The target was the cyanobacterial chromophore lyase CpcS/CpeS. Its binding site lay mainly across a set of β-strands, with a few loop residues at the margins. The starting design was a 63-residue minibinder with an N-terminal loop and two helices.

Target sequence: MQNVNFFKKQGGRWFSQRTTHYLKTGGSKAGKSDLEITYFDENDDTVVRLCGEAHWPAADAVGGLRIVQKSTIIGGKTRNQSTLLVAIATDDKSGKLLSQPEGQPISQLSQYRFENDVLTITTDANGLRAEERWWFITDKLRMRTHVLSDKEGQTMASFCSEIRLGDVSA

Starting binder sequence: MDLDDINLDEEDFTEEQRQYYLQYRKLVKEQNKFFLATGGDVDKTIKVITKVMKKIVKAVEAQ

Backbone model:
């Protein structure tokens, strides 16, 4: 299905630029990241292991992504982060997304929905709702948005544009 | 926040990455104005950005 192909297409090296808007103040910030994304198919030991740790049937797995991000914040230090994501289908176009930062337990369980070639990810935690959307404009250019809301409404929105630098060998 | 604070002489940019970055800086200034003018309308902002980003990638790939 298109959702397996959509996750597989995330693989590669990317140059990422983000602008974040703070809706209460009107301020904004910019940042950049280098991303290295490795795709794992649903049969990979990495995917099967994470499903087992989450007590979820590996047979429902769509695949996994390891995202290694090197971030620079204006005026700040460079940070390296590695996160493993595993997508588990509950139907043709939706499911759960497990997130595990490197060296830590599974930190987050999100819902995903794939509709009109857009992946929407929602996470509810601690009275906050996060919504991300991912989509490709071309095979070389993807876009992501991230909206944070509290009980009173949207508080933060960020826009990422990401250009493919190359492939990552599995 | 000001994208001019990001170091352009970069940090391992290829010429293609550098051209993409320069064009993206122009987009971000327009994006910020548009986003604030619509009262923070994410969906409207996405539509505008998508159109502009297609042009930027096409121009960079044509080099």
């Amino acid at each position: 299905m298109q959702n397996v192909n959509f996750f597989k297409k995330q693989g590669g090296r990317w140059f990422s630029q983000r602008t974040t808007h703070y809706l209460k103040t009107g301020g904004s910030k910019a940042g950049k990241s280098d991303l290295e994304i490795t795709y794992f198919d649903e049969n990979d030991d990495t995917v099967v292991r994470l499903c087992g740790e989450a007590h979820w049937p590996a047979a429902d797995a769509v695949g996994g992504l390891r995202i290694v991000q090197k971030s620079t914040i204006i005026g700040g230090k460079t940070r390296n982060q590695s996160t493993l994501l595993v997508a588990i289908a509950t139907d043709d176009k939706s499911g759960k997304l497990l997130s595990q930062p490197e060296g830590q337990p599974i930190s987050q369980l999100s819902q995903y929905r794939f509709e009109n070639d857009v992946l929407t990810i929602t996470t509810d935690a601690n009275g906050l709702r996060a919504e991300e959307r991912w989509w490709f404009i071309t095979d070389k250019l993807r876009m992501r948005t991230h909206v944070l809301s509290d009980k009173e409404g949207q508080t933060m929105a960020s826009f990422c544009s990401e250009i493919r630098l190359g492939d990552v060998s599995a | 926040m000001d994208l001019d604070d990001i170091n352009l002489d970069e940090e391992d940019f290829t010429e293609e990455q550098r051209q993409y970055y320069l064009q993206y800086r122009k987009l971000v200034k327009e994006q910020n104005k548009f986003f604030l003018a619509t009262g923070g309308d994410v969906d409207k902002t996405i539509k505008v950005i998508t159109k502009v980003m297609k042009k930027i990638v096409k121009a960079v790939e044509a080099q």

All structures and binding effects described here were inferred by computation, not observed experimentally. Each mutant was made from the best design at that point, termed the parent, and compared with it.

## Mutant 1: D5E

Binder D5, in the N-terminal loop, had no persistent target contact. Computationally, the binder carrying D5E bound comparably to the parent, which was retained. The longer acid only grazed target I74, probably too little to matter.

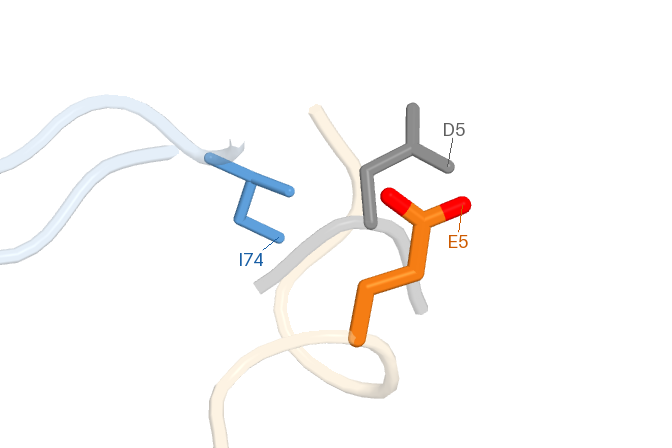
D5E near target I74, with the old side chain in gray, the new one in orange and the target residue in blue. Dashes in these pictures mark polar contacts in a single prediction; the text counts only contacts that most of the models share.

## Mutant 2: N32L

Binder N32, in helix 1, lay against target H21 and hydrogen-bonded to it. With N32L adopted, the target was predicted to be held far more tightly, and this mutant became the parent. Leucine gave up the hydrogen bond but contacted both target H21 and F159, suggesting that these rings were better served by a nonpolar partner. Nearby, binder F35 exchanged target H21 and L23 for V147, and the backbone of binder G40 gained a hydrogen bond to target Q154.

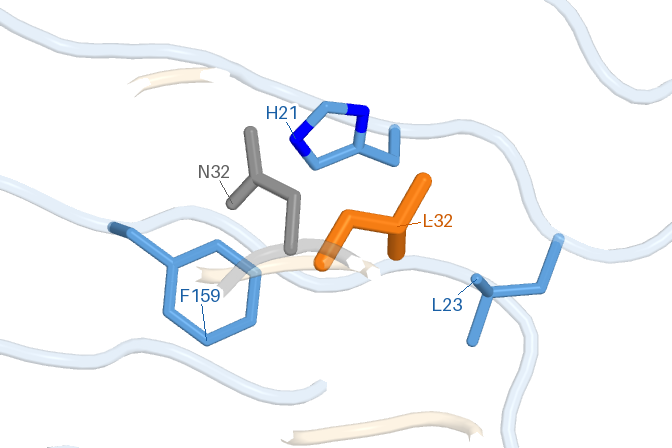
N32L with target H21, L23 and F159, the old binder superposed on the new pose.

## Mutant 3: E11Y

Binder loop residue E11 made no lasting target contact in this parent. The predicted binding verdict for E11Y was steady, and the parent stood. Tyrosine lay against target F15, K32 and D34 and hydrogen-bonded to the latter two, yet these additions brought no evident benefit.

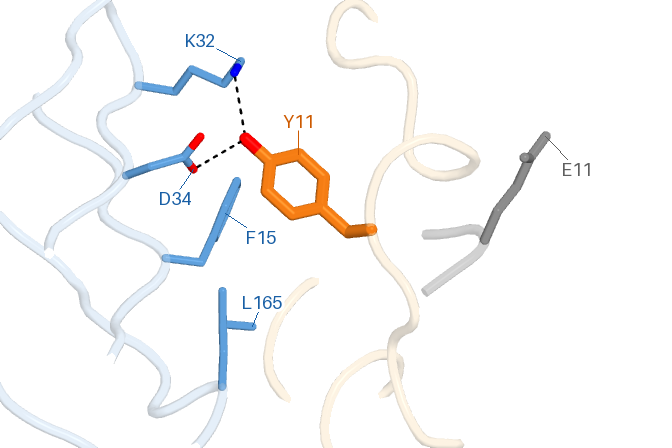
E11Y with target F15, K32 and D34, the old binder superposed on the new pose.

## Mutant 4: L8I/Y24W/D43L

In the binder, loop residue L8 had no stable partner, Y24 in helix 1 contacted target M143, S161, E162 and I163, and D43 in helix 2 formed a salt bridge with target R133. Computationally, the triple mutant bound much less favorably than the parent and was dropped. Isoleucine reached target F15 and tryptophan added target L141, while the new leucine touched target R133 without pairing its charge. The lost salt bridge or the bulkier ring may have been responsible, but neither was tested alone.

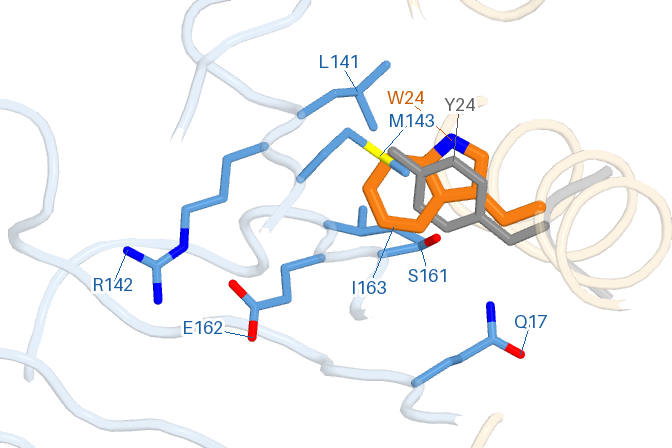
Y24W with target L141, M143, S161, E162 and I163.

## Mutant 5: L8A

Binder L8 lacked a consistent target contact. With L8A adopted, the target was expected to be held about equally tightly, so the parent was kept. Alanine also found no partner, suggesting that this side chain contributed little in this parent.

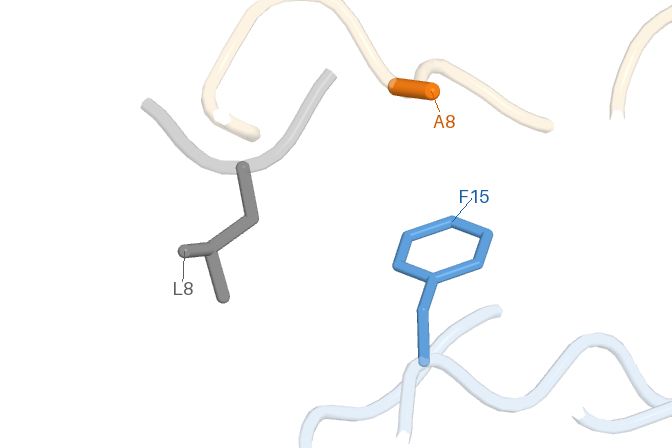
L8A near target F15, the old binder superposed on the new pose.

## Mutant 6: I46Y

Binder I46, in helix 2, rested against target V118, R133 and W135. The computed verdict for I46Y was worsened binding, and it was not kept. Tyrosine retained target V118 and W135 but lost R133. Its large, polar-tipped ring probably fitted less well than a compact aliphatic group.

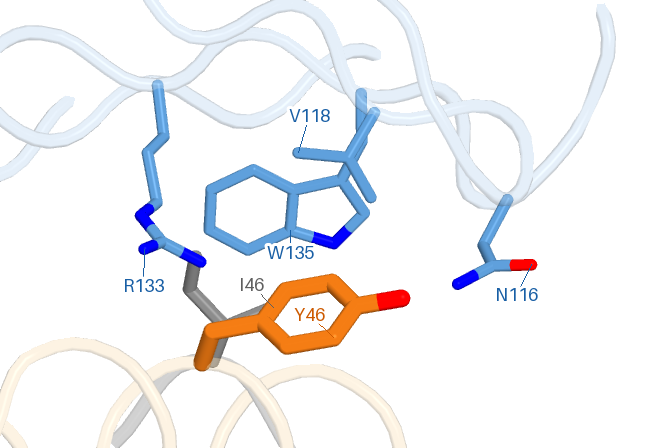
I46Y with target V118, R133 and W135.

## Mutant 7: L32Q

Binder L32 spanned target H21 and F159. Computationally, the binder carrying L32Q bound far less favorably than the parent, so leucine stayed. Glutamine touched only target H21, and the contacts of binder F35 with target V147 and binder G40 with target Q154 disappeared. Restoring a polar amide apparently undid the arrangement that leucine had supported.

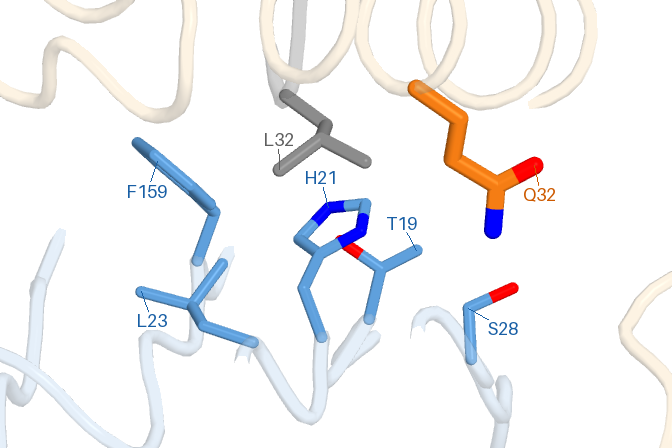
L32Q with target H21, L23 and F159.

## Mutant 8: L32E

The same binder leucine, against target H21 and F159, was replaced by an acid. With L32E adopted, the target was predicted to be held more weakly, and the parent remained. Glutamate likewise kept target H21 and lost F159, consistent with a nonpolar preference, although the penalty was smaller than for glutamine.

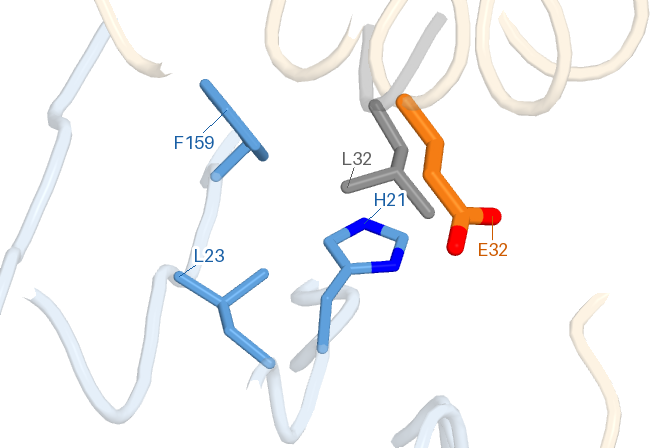
L32E with target H21, L23 and F159.

## Mutant 9: V28E

Binder V28, in helix 1, leaned on target T19. The modelled binding verdict for V28E was steady, and valine was retained. Glutamate hydrogen-bonded to target T19. Because threonine offers both a methyl and a hydroxyl group, one interaction may have compensated for the other.

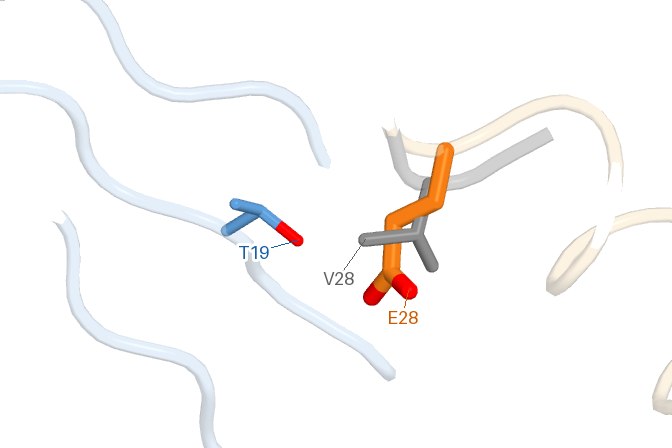
V28E with target T19.

## Mutant 10: E11Y/Y21A/V52E

Binder Y21, in helix 1, contacted target F15 and Q17, whereas binder E11 and V52, the latter in helix 2, had no regular partners. Computationally, this mutant bound favorably compared with the parent and replaced it.

Binder Y11 again engaged target F15, K32 and D34, while binder E52 stayed clear of the target. The binder's A21 backbone and R25 hydrogen-bonded to target Q17, and its M1 and L8 reached target I74 and F15, respectively. Since E11Y alone had been neutral, removing the ring at binder position 21 may have helped the loop settle, but neither Y21A nor V52E was isolated.

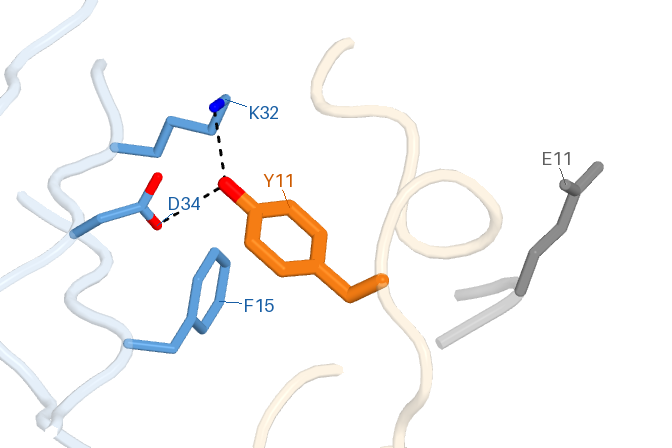
E11Y with target F15, K32 and D34, the old binder overlaid on the new pose.

## Mutant 11: I6K/F13W/K54S

In the binder loop, I6 contacted target K32 and I74, and F13 contacted target F15 and L165. Binder K54, in helix 2, grazed target I137. With I6K/F13W/K54S adopted, the target was expected to be held more weakly, and the set was discarded. Tryptophan kept both partners, but the new lysine and serine had none, and binder M1 and D5 left target I74. A positive charge near target K32 may have loosened the loop, although the effects were not separated.

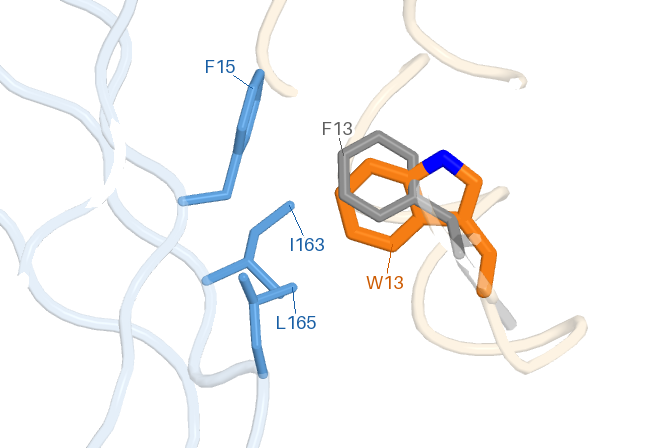
F13W with target F15, I163 and L165.

## Mutant 12: F13Y

Binder F13, against target F15 and L165, was next substituted alone. The predicted verdict for F13Y was worsened binding, so phenylalanine stayed. Tyrosine kept the same partners, while binder I49 lost target M143. The added hydroxyl may have been costly to desolvate in these nonpolar surroundings.

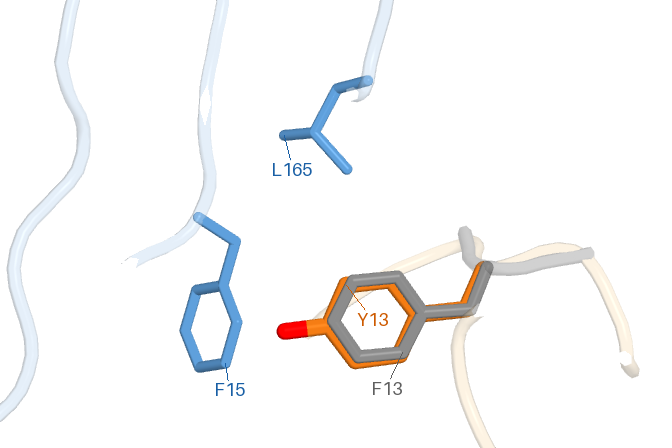
F13Y with target F15 and L165.

## Mutant 13: Y20F

Binder Y20, in helix 1, lay on target I163. Computationally, the binder carrying Y20F bound comparably to the parent and was not carried forward. Phenylalanine preserved the contact, suggesting that the hydroxyl was dispensable.

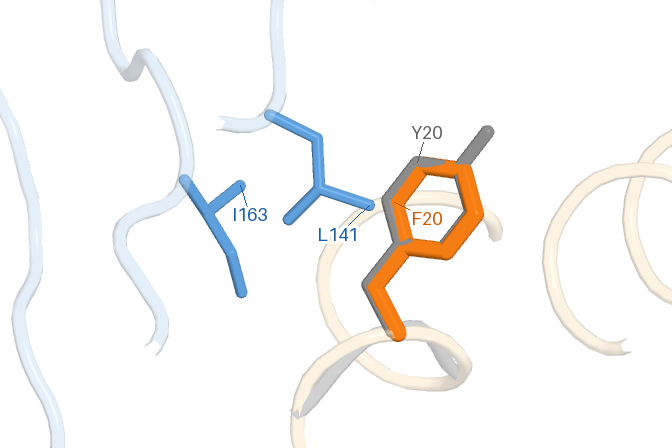
Y20F with target L141 and I163.

## Mutant 14: V57A

Binder V57, late in helix 2, contacted target T138. With V57A adopted, the target was predicted to be held about as tightly, leaving the parent unchanged. Alanine only brushed target I137 and T138, but binder E61 gained packing and a hydrogen bond with target T138, possibly offsetting the loss.

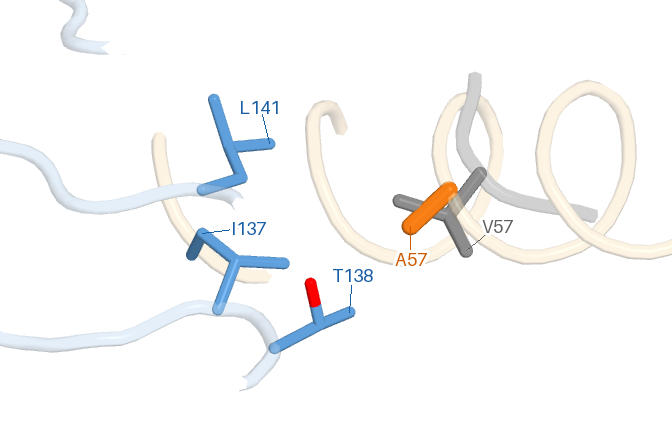
V57A with target I137, T138 and L141.

## Mutant 15: F35M

Binder F35, in helix 1, covered target V147, A157 and F159. The computed verdict for F35M was worsened binding, and the parent stood. Methionine kept only target F159, probably because a slender, flexible chain could not cover this hydrophobic patch as a ring did.

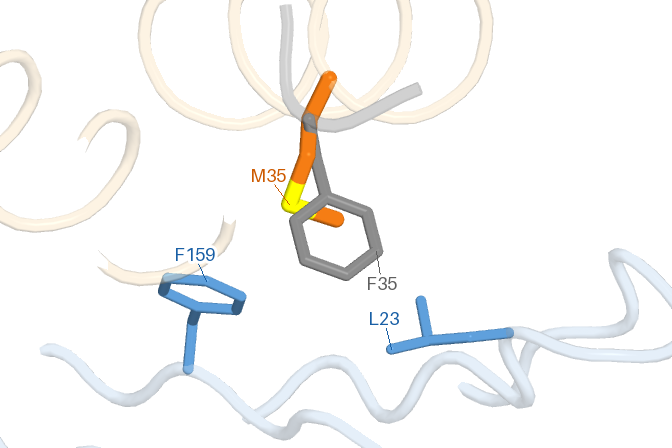
F35M with target L23 and F159, the old binder superposed on the new pose.

## Mutant 16: Y11E/Y24W/I46A

Binder Y11 engaged target F15, K32 and D34, binder Y24 contacted target M143 and S161, and binder I46 met target R133 and W135. Computationally, the triple mutant bound unfavorably compared with the parent and was set aside. Glutamate still touched target F15 but lost the hydrogen bonds and sat near the like charge of target D34. Tryptophan added target Q17, F159 and C160, while alanine kept only target W135. Repulsion and reduced helix 2 packing were plausible causes, although a cost from tryptophan could not be excluded.

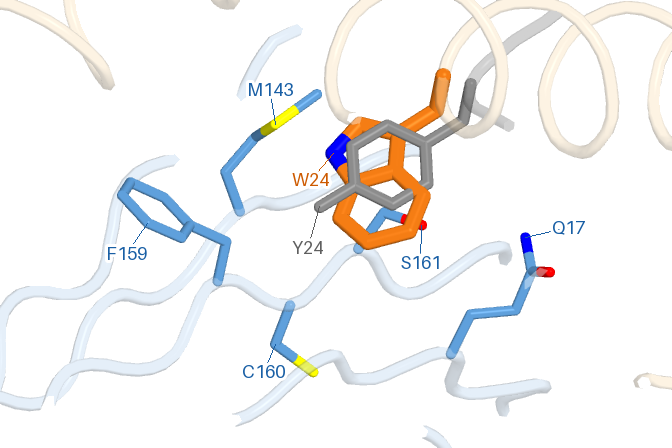
Y24W with target Q17, M143, F159, C160 and S161.

## Mutant 17: D2M

Binder loop residue D2 made only glancing contact with target A30 and I74. With D2M adopted, the target was expected to be held about equally tightly, and the parent was kept. Methionine merely skimmed target A30, suggesting that the position was too peripheral to reward hydrophobicity.

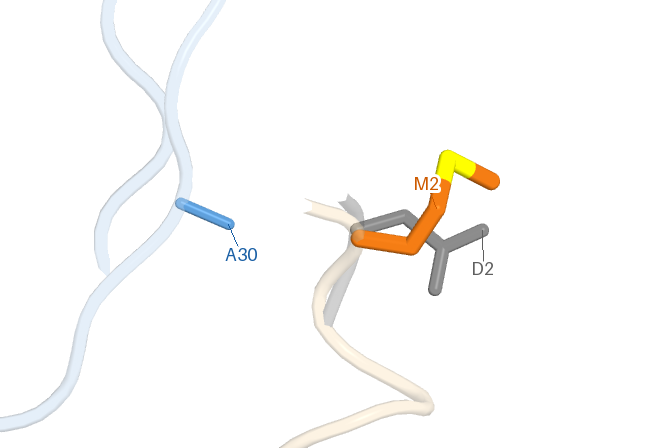
D2M near target A30.

## Mutant 18: Q31I

Binder Q31, in helix 1, scarcely reached target F159. The predicted verdict for Q31I was improved binding, and it was carried forward. Isoleucine settled against target F159, probably giving the ring a better nonpolar partner than the amide had. Binder Y24 gained target C160, while binder V28 and I49 lost target T19 and F159, respectively.

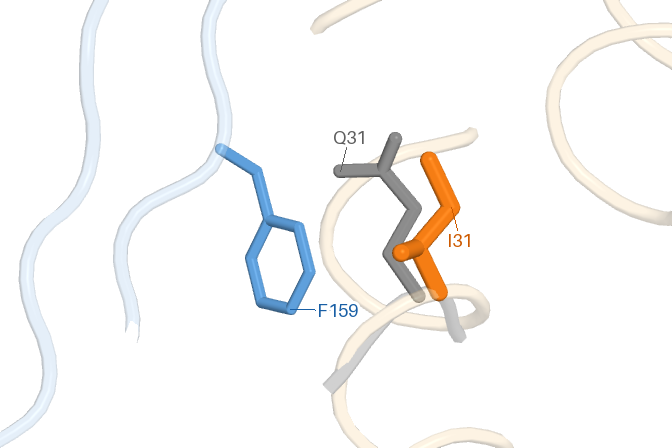
Q31I with target F159.

## Final design and interface preferences

The best design was mutant 18, which carried E11Y/Y21A/Q31I/N32L/V52E relative to the start. It was predicted to bind far better than the starting design, and its interface was modelled with confidence.

Final binder sequence: MDLDDINLDEYDFTEEQRQYALQYRKLVKEILKFFLATGGDVDKTIKVITKEMKKIVKAVEAQ

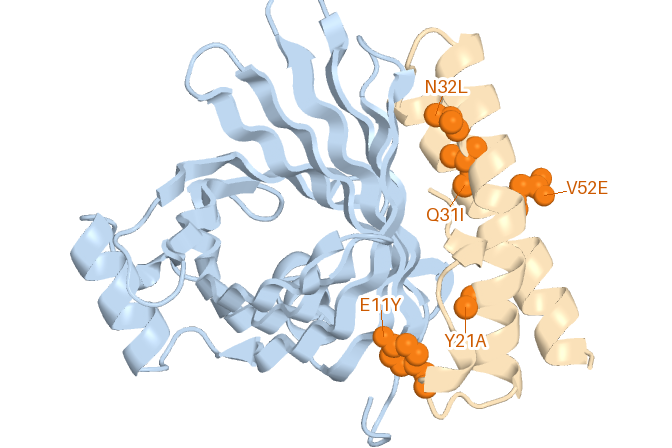
The final complex, with the target in pale blue, the binder in pale orange and side chains differing from the start as orange spheres.

The predictions most clearly favored nonpolar coverage around target F159 and H21: isoleucine at binder position 31, leucine at 32 and phenylalanine at 35. In the final model, binder I31 contacted target F159, binder L32 contacted target H21 alone, and binder F35 spanned target V147, A157 and F159. In helix 2, the preferred design kept aliphatic I46 against target R133 and W135, acidic D43 paired with target R133, and hydrophobic I49 and M53 on target M143, although of these only I46 was tested alone. Near target F15, the predictions favored binder F13, with Y11 appearing in an improved design only alongside A21 and E52.

They disfavored polar residues at binder position 32, tyrosine at 13 or 46, and methionine at 35. Combinations containing Y24W, D43L or I6K also fared worse, without identifying a single cause. Binder positions 2, 5, 8, 20, 28 and 57 tolerated the single substitutions tried, and additional contacts alone did not reliably improve predicted binding.